# Fitting an antibody Fv to a winged helix-turn-helix domain

This site asks a binder to cover aromatic side chains and exposed backbone that lie among acidic and basic residues, and burying polar groups costs energy unless they find new partners. The target is a winged helix-turn-helix domain-containing protein from Nonomuraea, possibly a single domain of it. The structures and binding effects described here, however plausible, are computed rather than measured.

Target: MTQFEFKDNEYRWVQVYELLKQRIADGVYRPDMPLPSERQLEQELGVAQKTIRKAFHRLRAEGFVYTKPHLGTFVTDHSRDVADTQGP

Starting Fv: VH: EVQLVESGGGLVQPGGSLRLSCAASGFTFRDYMMSWVRQAPGKGPEWVANINHADGLKHYVDSVKGRFTISRDNAKNSLYLQMNSLRAEDTAVYYCARDKPFSLVLEYWGQGTLVTVSS VL: DIQMTQSPSSLSASVGDRVTVTCRASEFVLKFLNWYQQKPGKAPKVLIYAASKLASGVPSRFSGSGSGTDFTLTISSLQPEDFATYYCQQIDEFPLTFGQGTKLEIK

In silico complex, binder last:
Amino acid sequence: MTQFEFKDNEYRWVQVYELLKQRIADGVYRPDMPLPSERQLEQELGVAQKTIRKAFHRLRAEGFVYTKPHLGTFVTDHSRDVADTQGP
Amino acid sequence: EVQLVESGGGLVQPGGSLRLSCAASGFTFRDYMMSWVRQAPGKGPEWVANINHADGLKHYVDSVKGRFTISRDNAKNSLYLQMNSLRAEDTAVYYCARDKPFSLVLEYWGQGTLVTVSS
Amino acid sequence: DIQMTQSPSSLSASVGDRVTVTCRASEFVLKFLNWYQQKPGKAPKVLIYAASKLASGVPSRFSGSGSGTDFTLTISSLQPEDFATYYCQQIDEFPLTFGQGTKLEIK
């Protein structure tokens, strides 16, 4: 397994955001299943919880994930999207 | 084809209220993030608010927080902006916009509805 | 809030010219930057997103470049339909602020 390493010339929250987007695209996190918690990702990636939280907030704002109270954060089910058929 | 039609604009006195509506068609409304953007006469656009499709997360520009409420009704394919405590600086054309999927890019825009706040 | 400053505020050019307009952010916005075109009486239309990605249906004469705080929109060979006002918008953090615009006029 390749260990993730932060680049020093890029904001850490952006790197976390891009990493999580890539994991979603690769199917590491499946639709409608919980993502690792903020604490689990903090431990895995070695960054502050606020860095993880900022990345999660951005993913949620862009619709990649959604949050259910007391259940966690989940990947949006892309099979229910028609985005690629509705562009300009 | 994608269509967004705003309505509910008009002339209102300071302190008044208006409710803007945006009727959407040509796409599966419930699957898209939606935004309101306003443009005062002779000025550039100002992003006002958005609401995502997944869990209803909302964001507002600070000048409208506590006064404006964005909402959506997926059964009616409609986006709303409730505007309370209106001020002269809220005078603008208000646009409804559909975001590009999985982004904060304002991909499709309606033609706008004019709100004038004046004594 | 992140302020977006466009320059020039207006310019005149001829059909066939190469045109460059700039946008500067008051804070680093990385590549989270969009460009829009607006013609009189119409809503804005997205041209470029993620600083350099061309939106669907936009002619290839439009291009975007830059990262961080300094961004440019380039039209490689100006066409009559390109006379409009151009706006940048940062989407790095809320509120998602626009620049004040650059008006491109025919010479």

Binder residues are marked heavy or light, and all others belong to the target. Numbering runs sequentially along each chain, not by an antibody scheme. Each mutant is built on and compared with the template, meaning the best design so far.

## CDR-L3 and CDR-H3

The first mutant combines heavy F27Y and light F94L. Heavy Phe27 in CDR-H1 has no steady target contact, while light Phe94 in CDR-L3 rests on Ala61. Association is predicted to be disfavored relative to the template, which stays. The mutant has no reliable modelled placement, so the cause could lie with either mutation.

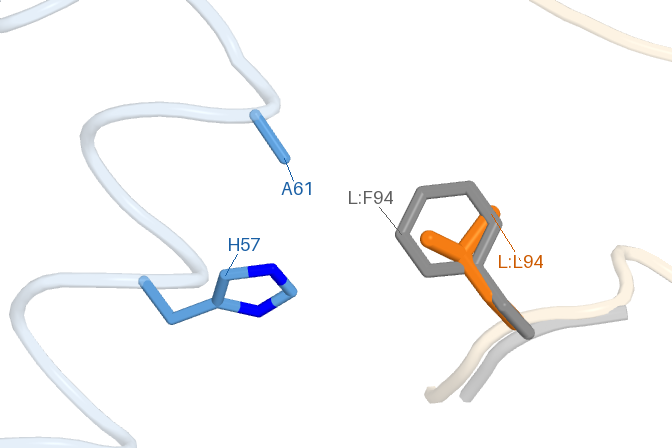
Light F94L overlaid on the template's pose near His57 and Ala61, with the old side chain gray, the new one orange and target residues blue. In every panel, a dashed line is a polar contact in that particular model; the text goes by what most predictions agree on, which may be fewer bonds.

Heavy F102I and heavy L104V change CDR-H3, where heavy Phe102 lies against Gly63, Phe64 and His78, and heavy Leu104 against Glu62. The predicted effect on binding is unfavorable, and both are dropped. No dependable pose emerges, though smaller, beta-branched side chains may fill this surface less well.

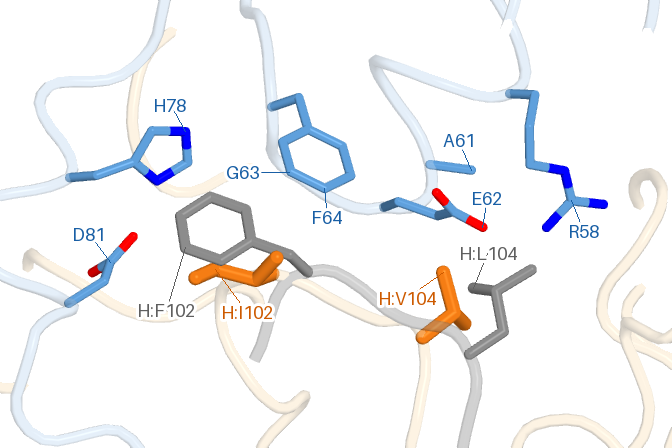
Heavy F102I and L104V with Glu62, Gly63, Phe64 and His78.

Light D92N removes a charge from a CDR-L3 residue whose backbone hydrogen-bonds to Arg58. It is expected to raise affinity and joins the template. Light Asn92 keeps that bond, and light Leu30 gains contact with Trp13. A neutral amide may be easier to accommodate near Trp13 than a carboxylate, although the position's own contacts do not explain the gain.

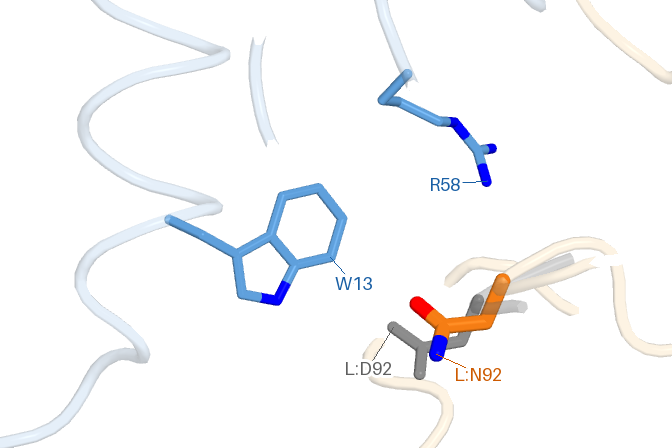
Light D92N with Trp13 and Arg58.

Heavy P101S replaces a CDR-H3 proline that has no consistent contact in this template. It likely ties on predicted binding, so proline stays. The serine touches Val82 while light Leu30 loses Trp13, perhaps an even trade.

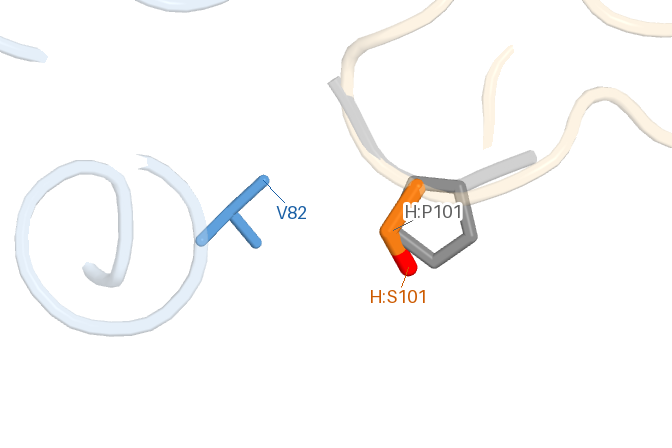
Heavy P101S beside Val82.

## CDR-L1 and the surface around Arg58

Light L30S changes a CDR-L1 leucine that leans on Tyr11, Trp13 and Val14. Modelled association is favored over the template, and the mutation is kept. Light Ser30 hydrogen-bonds to Glu10. Elsewhere, heavy His59 gains a hydrogen bond to His57, and heavy Asp55 and heavy Leu57 gain packing against Arg60 and Ala61 respectively. Heavy Ala54 loses Tyr66, and light Phe32 loses Trp13. The small hydroxyl side chain plausibly suits this acidic edge and lets the Fv settle differently.

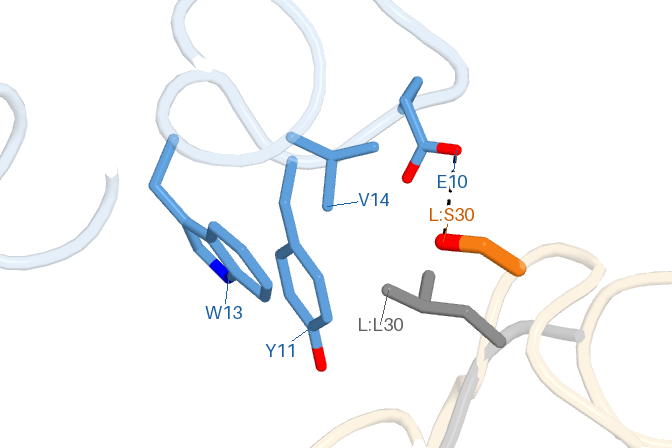
Light L30S with Glu10, Tyr11, Trp13 and Val14.

Next door, light K31M replaces a lysine with no lasting target contact. Its computed effect on binding is unfavorable, so lysine stays. Methionine finds no partner either, leaving the result unexplained by contacts. Longer-range attraction to the target's acidic residues is one possible role for the lysine.

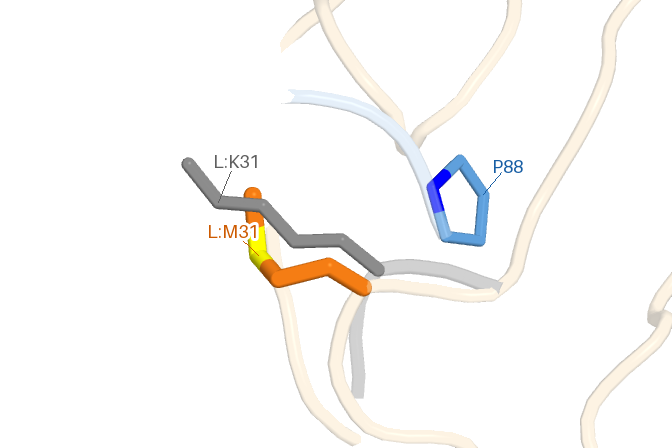
Light K31M near Pro88.

Heavy L104F enlarges the CDR-H3 leucine that sits against Glu62. It is expected to leave affinity about the same and is not adopted. The ring reaches Arg58 and Ala61 as well as Glu62, and heavy Ala54 meets Gly63. There appears to be room here, with little reward for filling it.

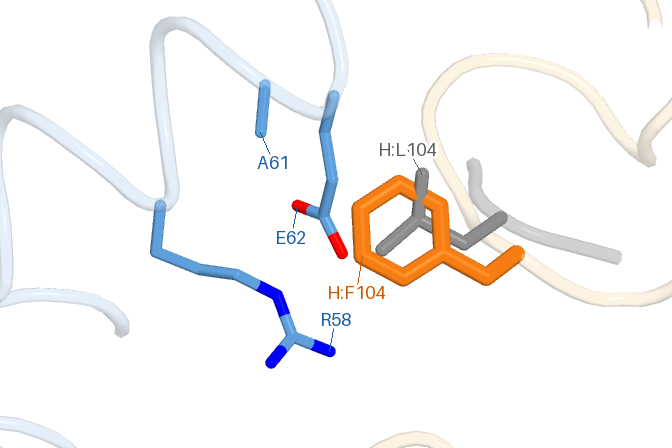
Heavy L104F with Arg58, Ala61 and Glu62.

Light F28I swaps out a CDR-L1 ring that covers Glu10 and Tyr11. The prediction is a likely tie on binding, and the template stands. Isoleucine keeps only Tyr11, while light Phe32 regains Trp13 and heavy Leu57 loses Ala61. Nonpolar contact with Tyr11 may be enough at this position.

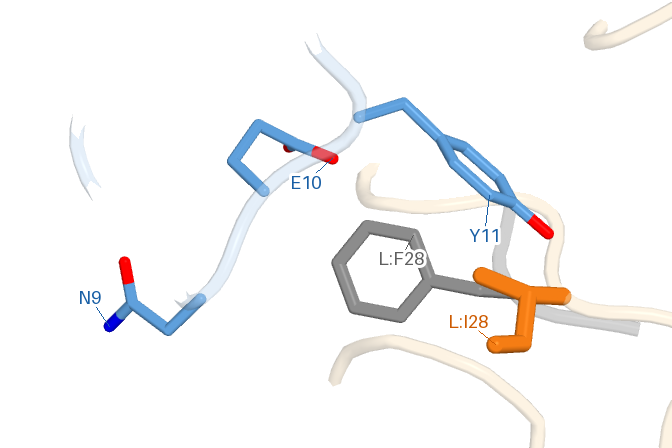
Light F28I with Asn9, Glu10 and Tyr11.

Light F32H alters the CDR-L1 ring nestled among Val14, Tyr17 and Arg58. Predicted association is disfavored, so phenylalanine stays. Histidine retains only Val14. The smaller, more polar ring probably cannot span the two helices that carry Tyr17 and Arg58.

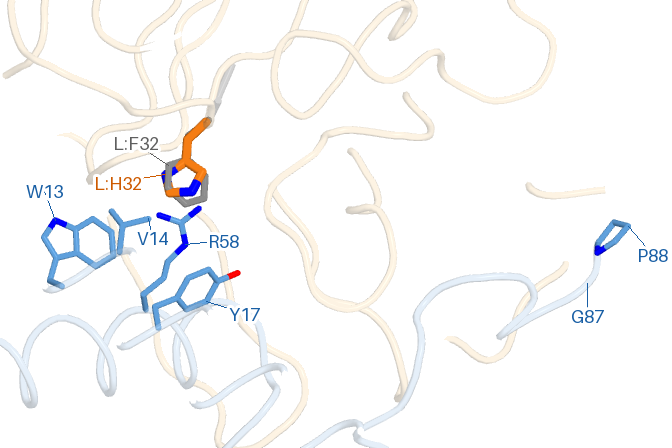
Light F32H with Trp13, Val14, Tyr17 and Arg58.

## The Lys54 to Glu62 helix and the following turn

Heavy M33Y comes with light N92E. Heavy Met33 in CDR-H1 touches Glu62, and light Asn92 holds Arg58 through its backbone. The predicted effect on binding is strongly unfavorable, and neither is kept. The tyrosine hydrogen-bonds to the backbone of Arg60 and Gly63 and covers Ala61 through Gly63. The glutamate keeps the Arg58 bond, hydrogen-bonds to Trp13 and forms a salt bridge with Lys54. However, the pose shifts, separating heavy His53 from Gly63, heavy His59 from Ala61 and heavy Phe102 from Ser79. The new bonds may come at the expense of the overall fit.

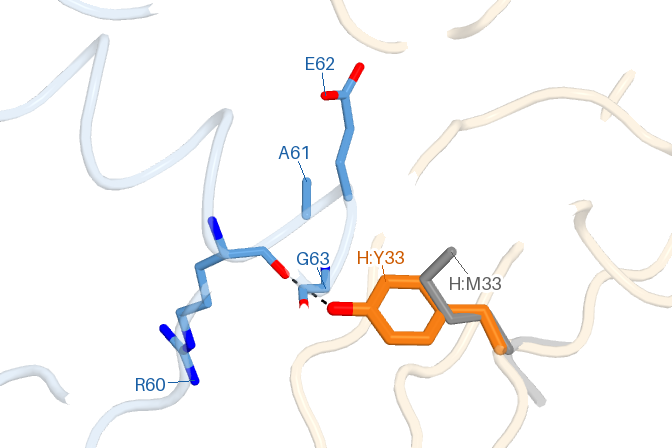
Heavy M33Y with Arg60, Ala61, Glu62 and Gly63.

Heavy F102H and heavy L104R revisit CDR-H3. Heavy Phe102 now contacts Gly63, Phe64, His78, Ser79 and Val82, with a backbone hydrogen bond to Gln86, and heavy Leu104 still meets Glu62. The pair is expected to lower affinity sharply and is discarded. The bound arrangement is uncertain, but polar replacements probably sacrifice hydrophobic packing, even with Glu62 available to the arginine.

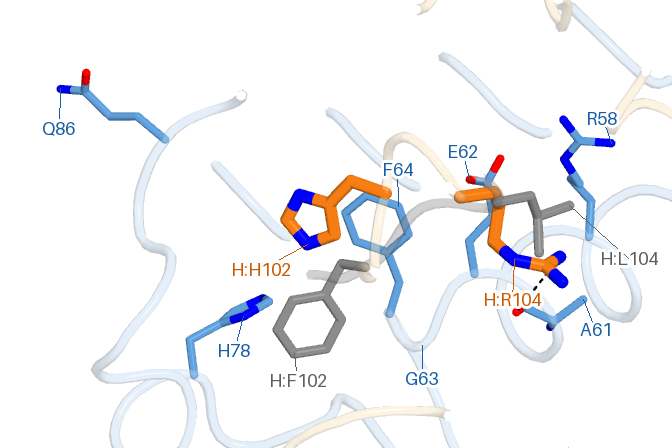
Heavy F102H and L104R with Glu62, Gly63, Phe64, His78 and Gln86.

Heavy D55N and heavy F102Y pair a CDR-H2 change with a hydroxyl on that same ring. Heavy Asp55 lies against Arg60 and Tyr66, forms a salt bridge with Arg60 and hydrogen-bonds to the Thr67 backbone. This mutant likely loses heavily on predicted binding, so the template stands. It cannot be placed with confidence. Losing the charge or burying the hydroxyl could each be responsible.

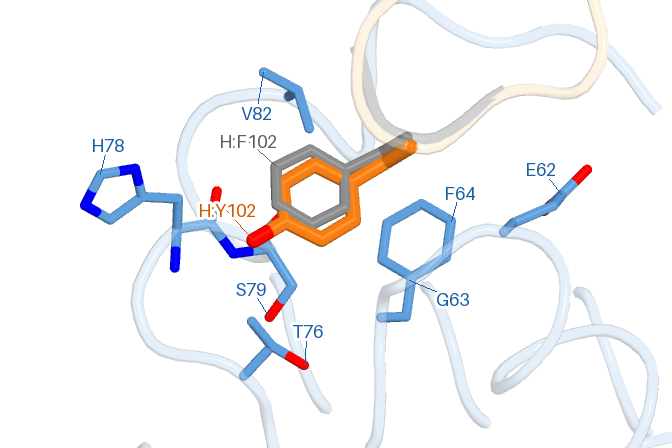
Heavy F102Y overlaid on the template's pose near Gly63, Phe64, Thr76 and His78.

Light A50L and light E93Q change a CDR-L2 alanine with no steady contact and a CDR-L3 glutamate that only grazes Lys54 and Arg58. Computed association is disfavored, and both are dropped. Neither new side chain engages the target, although light Lys31 gains a salt bridge to Glu18. The contacts offer no clear cause, but removing an acid near two basic residues may contribute.

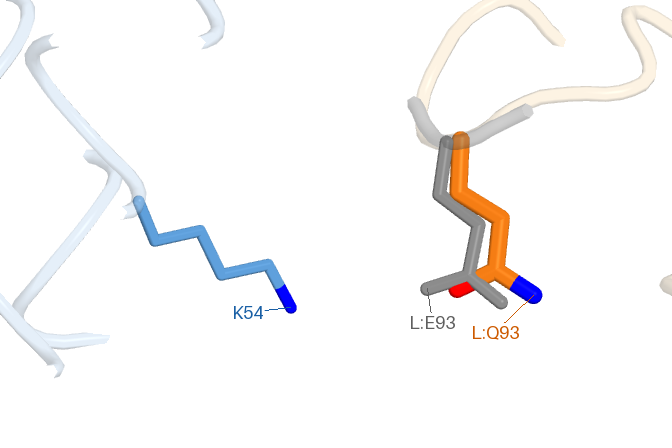
Light E93Q near Lys54.

Heavy M33N and light E93D shorten the methionine on Glu62 and the glutamate near Lys54 and Arg58. The predicted effect on binding is strongly favorable, and both enter the template. Heavy Asn33 hydrogen-bonds to the Glu62 backbone, and light Asp93 forms a salt bridge with Lys54. In CDR-H2, heavy Asn52 meets Ala61, heavy His53 bonds to the Gly63 backbone and heavy Ala54 touches Gly63. Heavy His59 gives up Ala61, and light Phe94 gives up His57. Short polar side chains seem to fit closely here, though the credit cannot be divided between them.

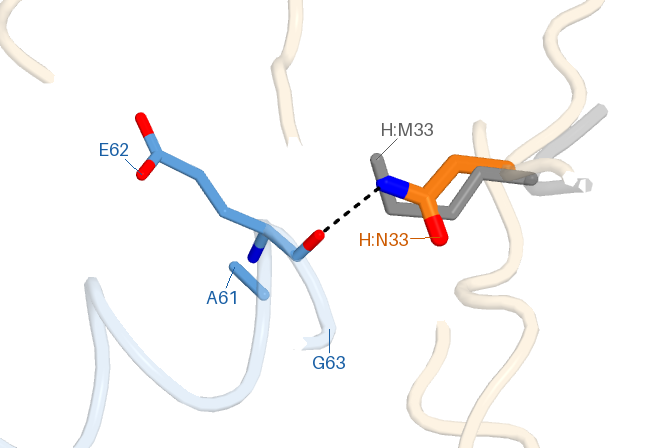
Heavy M33N with Ala61, Glu62 and Gly63.

## His57 and the interface rim

Heavy H59S and light N92P replace the CDR-H2 histidine that hydrogen-bonds to His57 and the asparagine whose backbone holds Arg58. Modelled association is strongly disfavored, and neither carries forward. Serine hardly reaches His57, while proline keeps the Arg58 bond and touches Trp13. Light Phe94 regains His57, but heavy Leu57 loses it, heavy Leu104 leaves Ala61 and light Phe28 loses its backbone bond to Tyr11. The missing histidine bond, a stiffened CDR-L3 or both may be at fault.

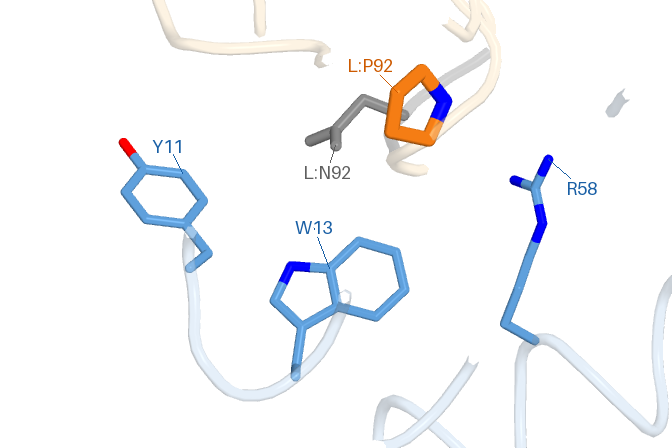
Light N92P with Tyr11, Trp13 and Arg58.

Heavy S103Y and light S30A change a CDR-H3 serine that brushes Glu62 and the serine bonded to Glu10. They are expected to lower affinity greatly, so both serines stay. Tyrosine still only skims Glu62, and alanine cannot make the Glu10 bond. Heavy Asn33 gains a bond to the Ala61 backbone, but heavy-chain packing thins at Ala61, Gly63 and Thr76. Either the lost hydroxyl or the added bulk could account for this.

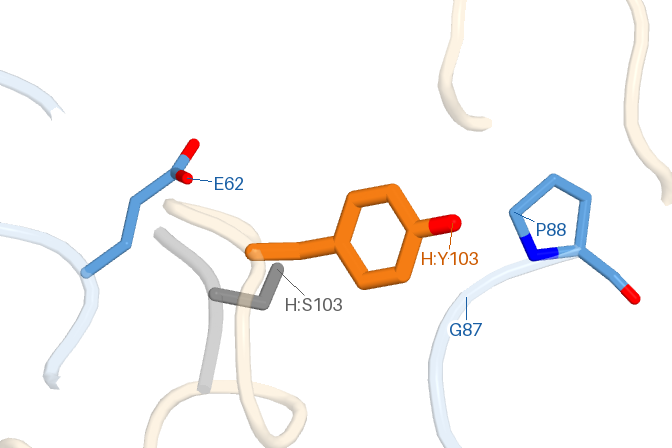
Heavy S103Y with Glu62, Gly87 and Pro88.

Light A55Q lengthens a CDR-L2 residue with no stable target contact. It likely ties on predicted binding and is not kept. Glutamine also stays clear of the target, and heavy Leu104 loses Ala61 at little apparent cost.

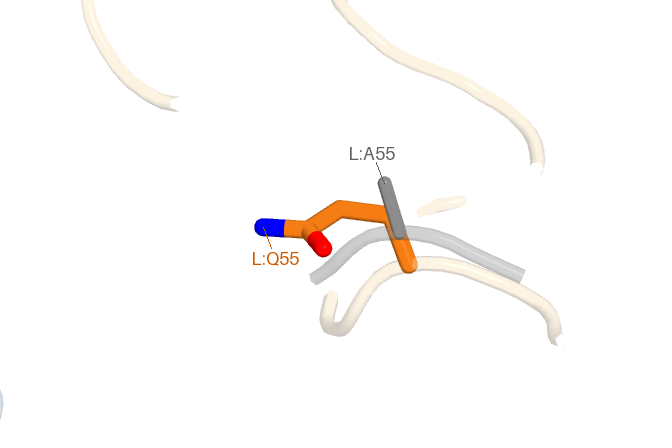
Light A55Q, with no target residue close enough to draw.

## The assembled interface

The best design carries heavy M33N with light L30S, D92N and E93D. It is predicted to bind far better than the starting Fv, and its interface is modelled with confidence.

Final Fv: VH: EVQLVESGGGLVQPGGSLRLSCAASGFTFRDYNMSWVRQAPGKGPEWVANINHADGLKHYVDSVKGRFTISRDNAKNSLYLQMNSLRAEDTAVYYCARDKPFSLVLEYWGQGTLVTVSS VL: DIQMTQSPSSLSASVGDRVTVTCRASEFVSKFLNWYQQKPGKAPKVLIYAASKLASGVPSRFSGSGSGTDFTLTISSLQPEDFATYYCQQINDFPLTFGQGTKLEIK

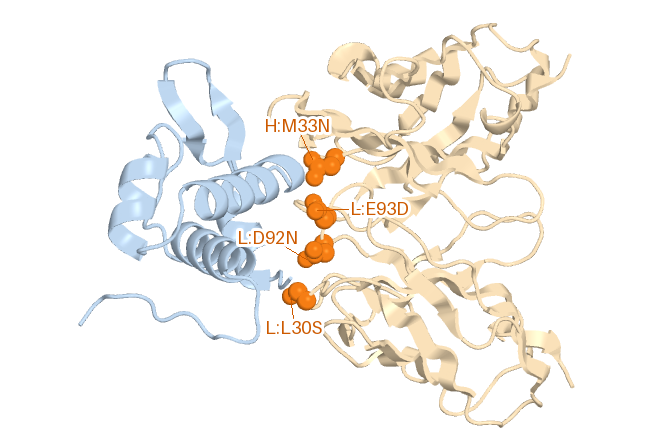
The final complex, with the target pale blue, the binder pale orange and side chains that differ from the start as orange spheres.

The predictions favor two phenylalanine anchors: light Phe32 between Tyr17 and Arg58, and heavy Phe102 against Phe64 and His78, though the latter is only varied in double mutants. Around them they favor compact polar residues: light Ser30 for Glu10, neutral light Asn92 near Trp13 and Arg58, and the combination of heavy Asn33 for the Glu62 backbone with light Asp93 for Lys54. The favored model also keeps an acid at heavy 55 for Arg60, a histidine at heavy 59 for His57, and light Lys31.

Heavy 104 and light 28 each tolerate another hydrophobic side chain. The predictions argue against shrinking the anchors or making them polar, and against combinations that neutralize the acids facing Lys54 and Arg60, remove hydrogen-bonding side chains, or put tyrosine at heavy 33 or heavy 103. Extra contacts are not enough if they disturb the fit of the other loops.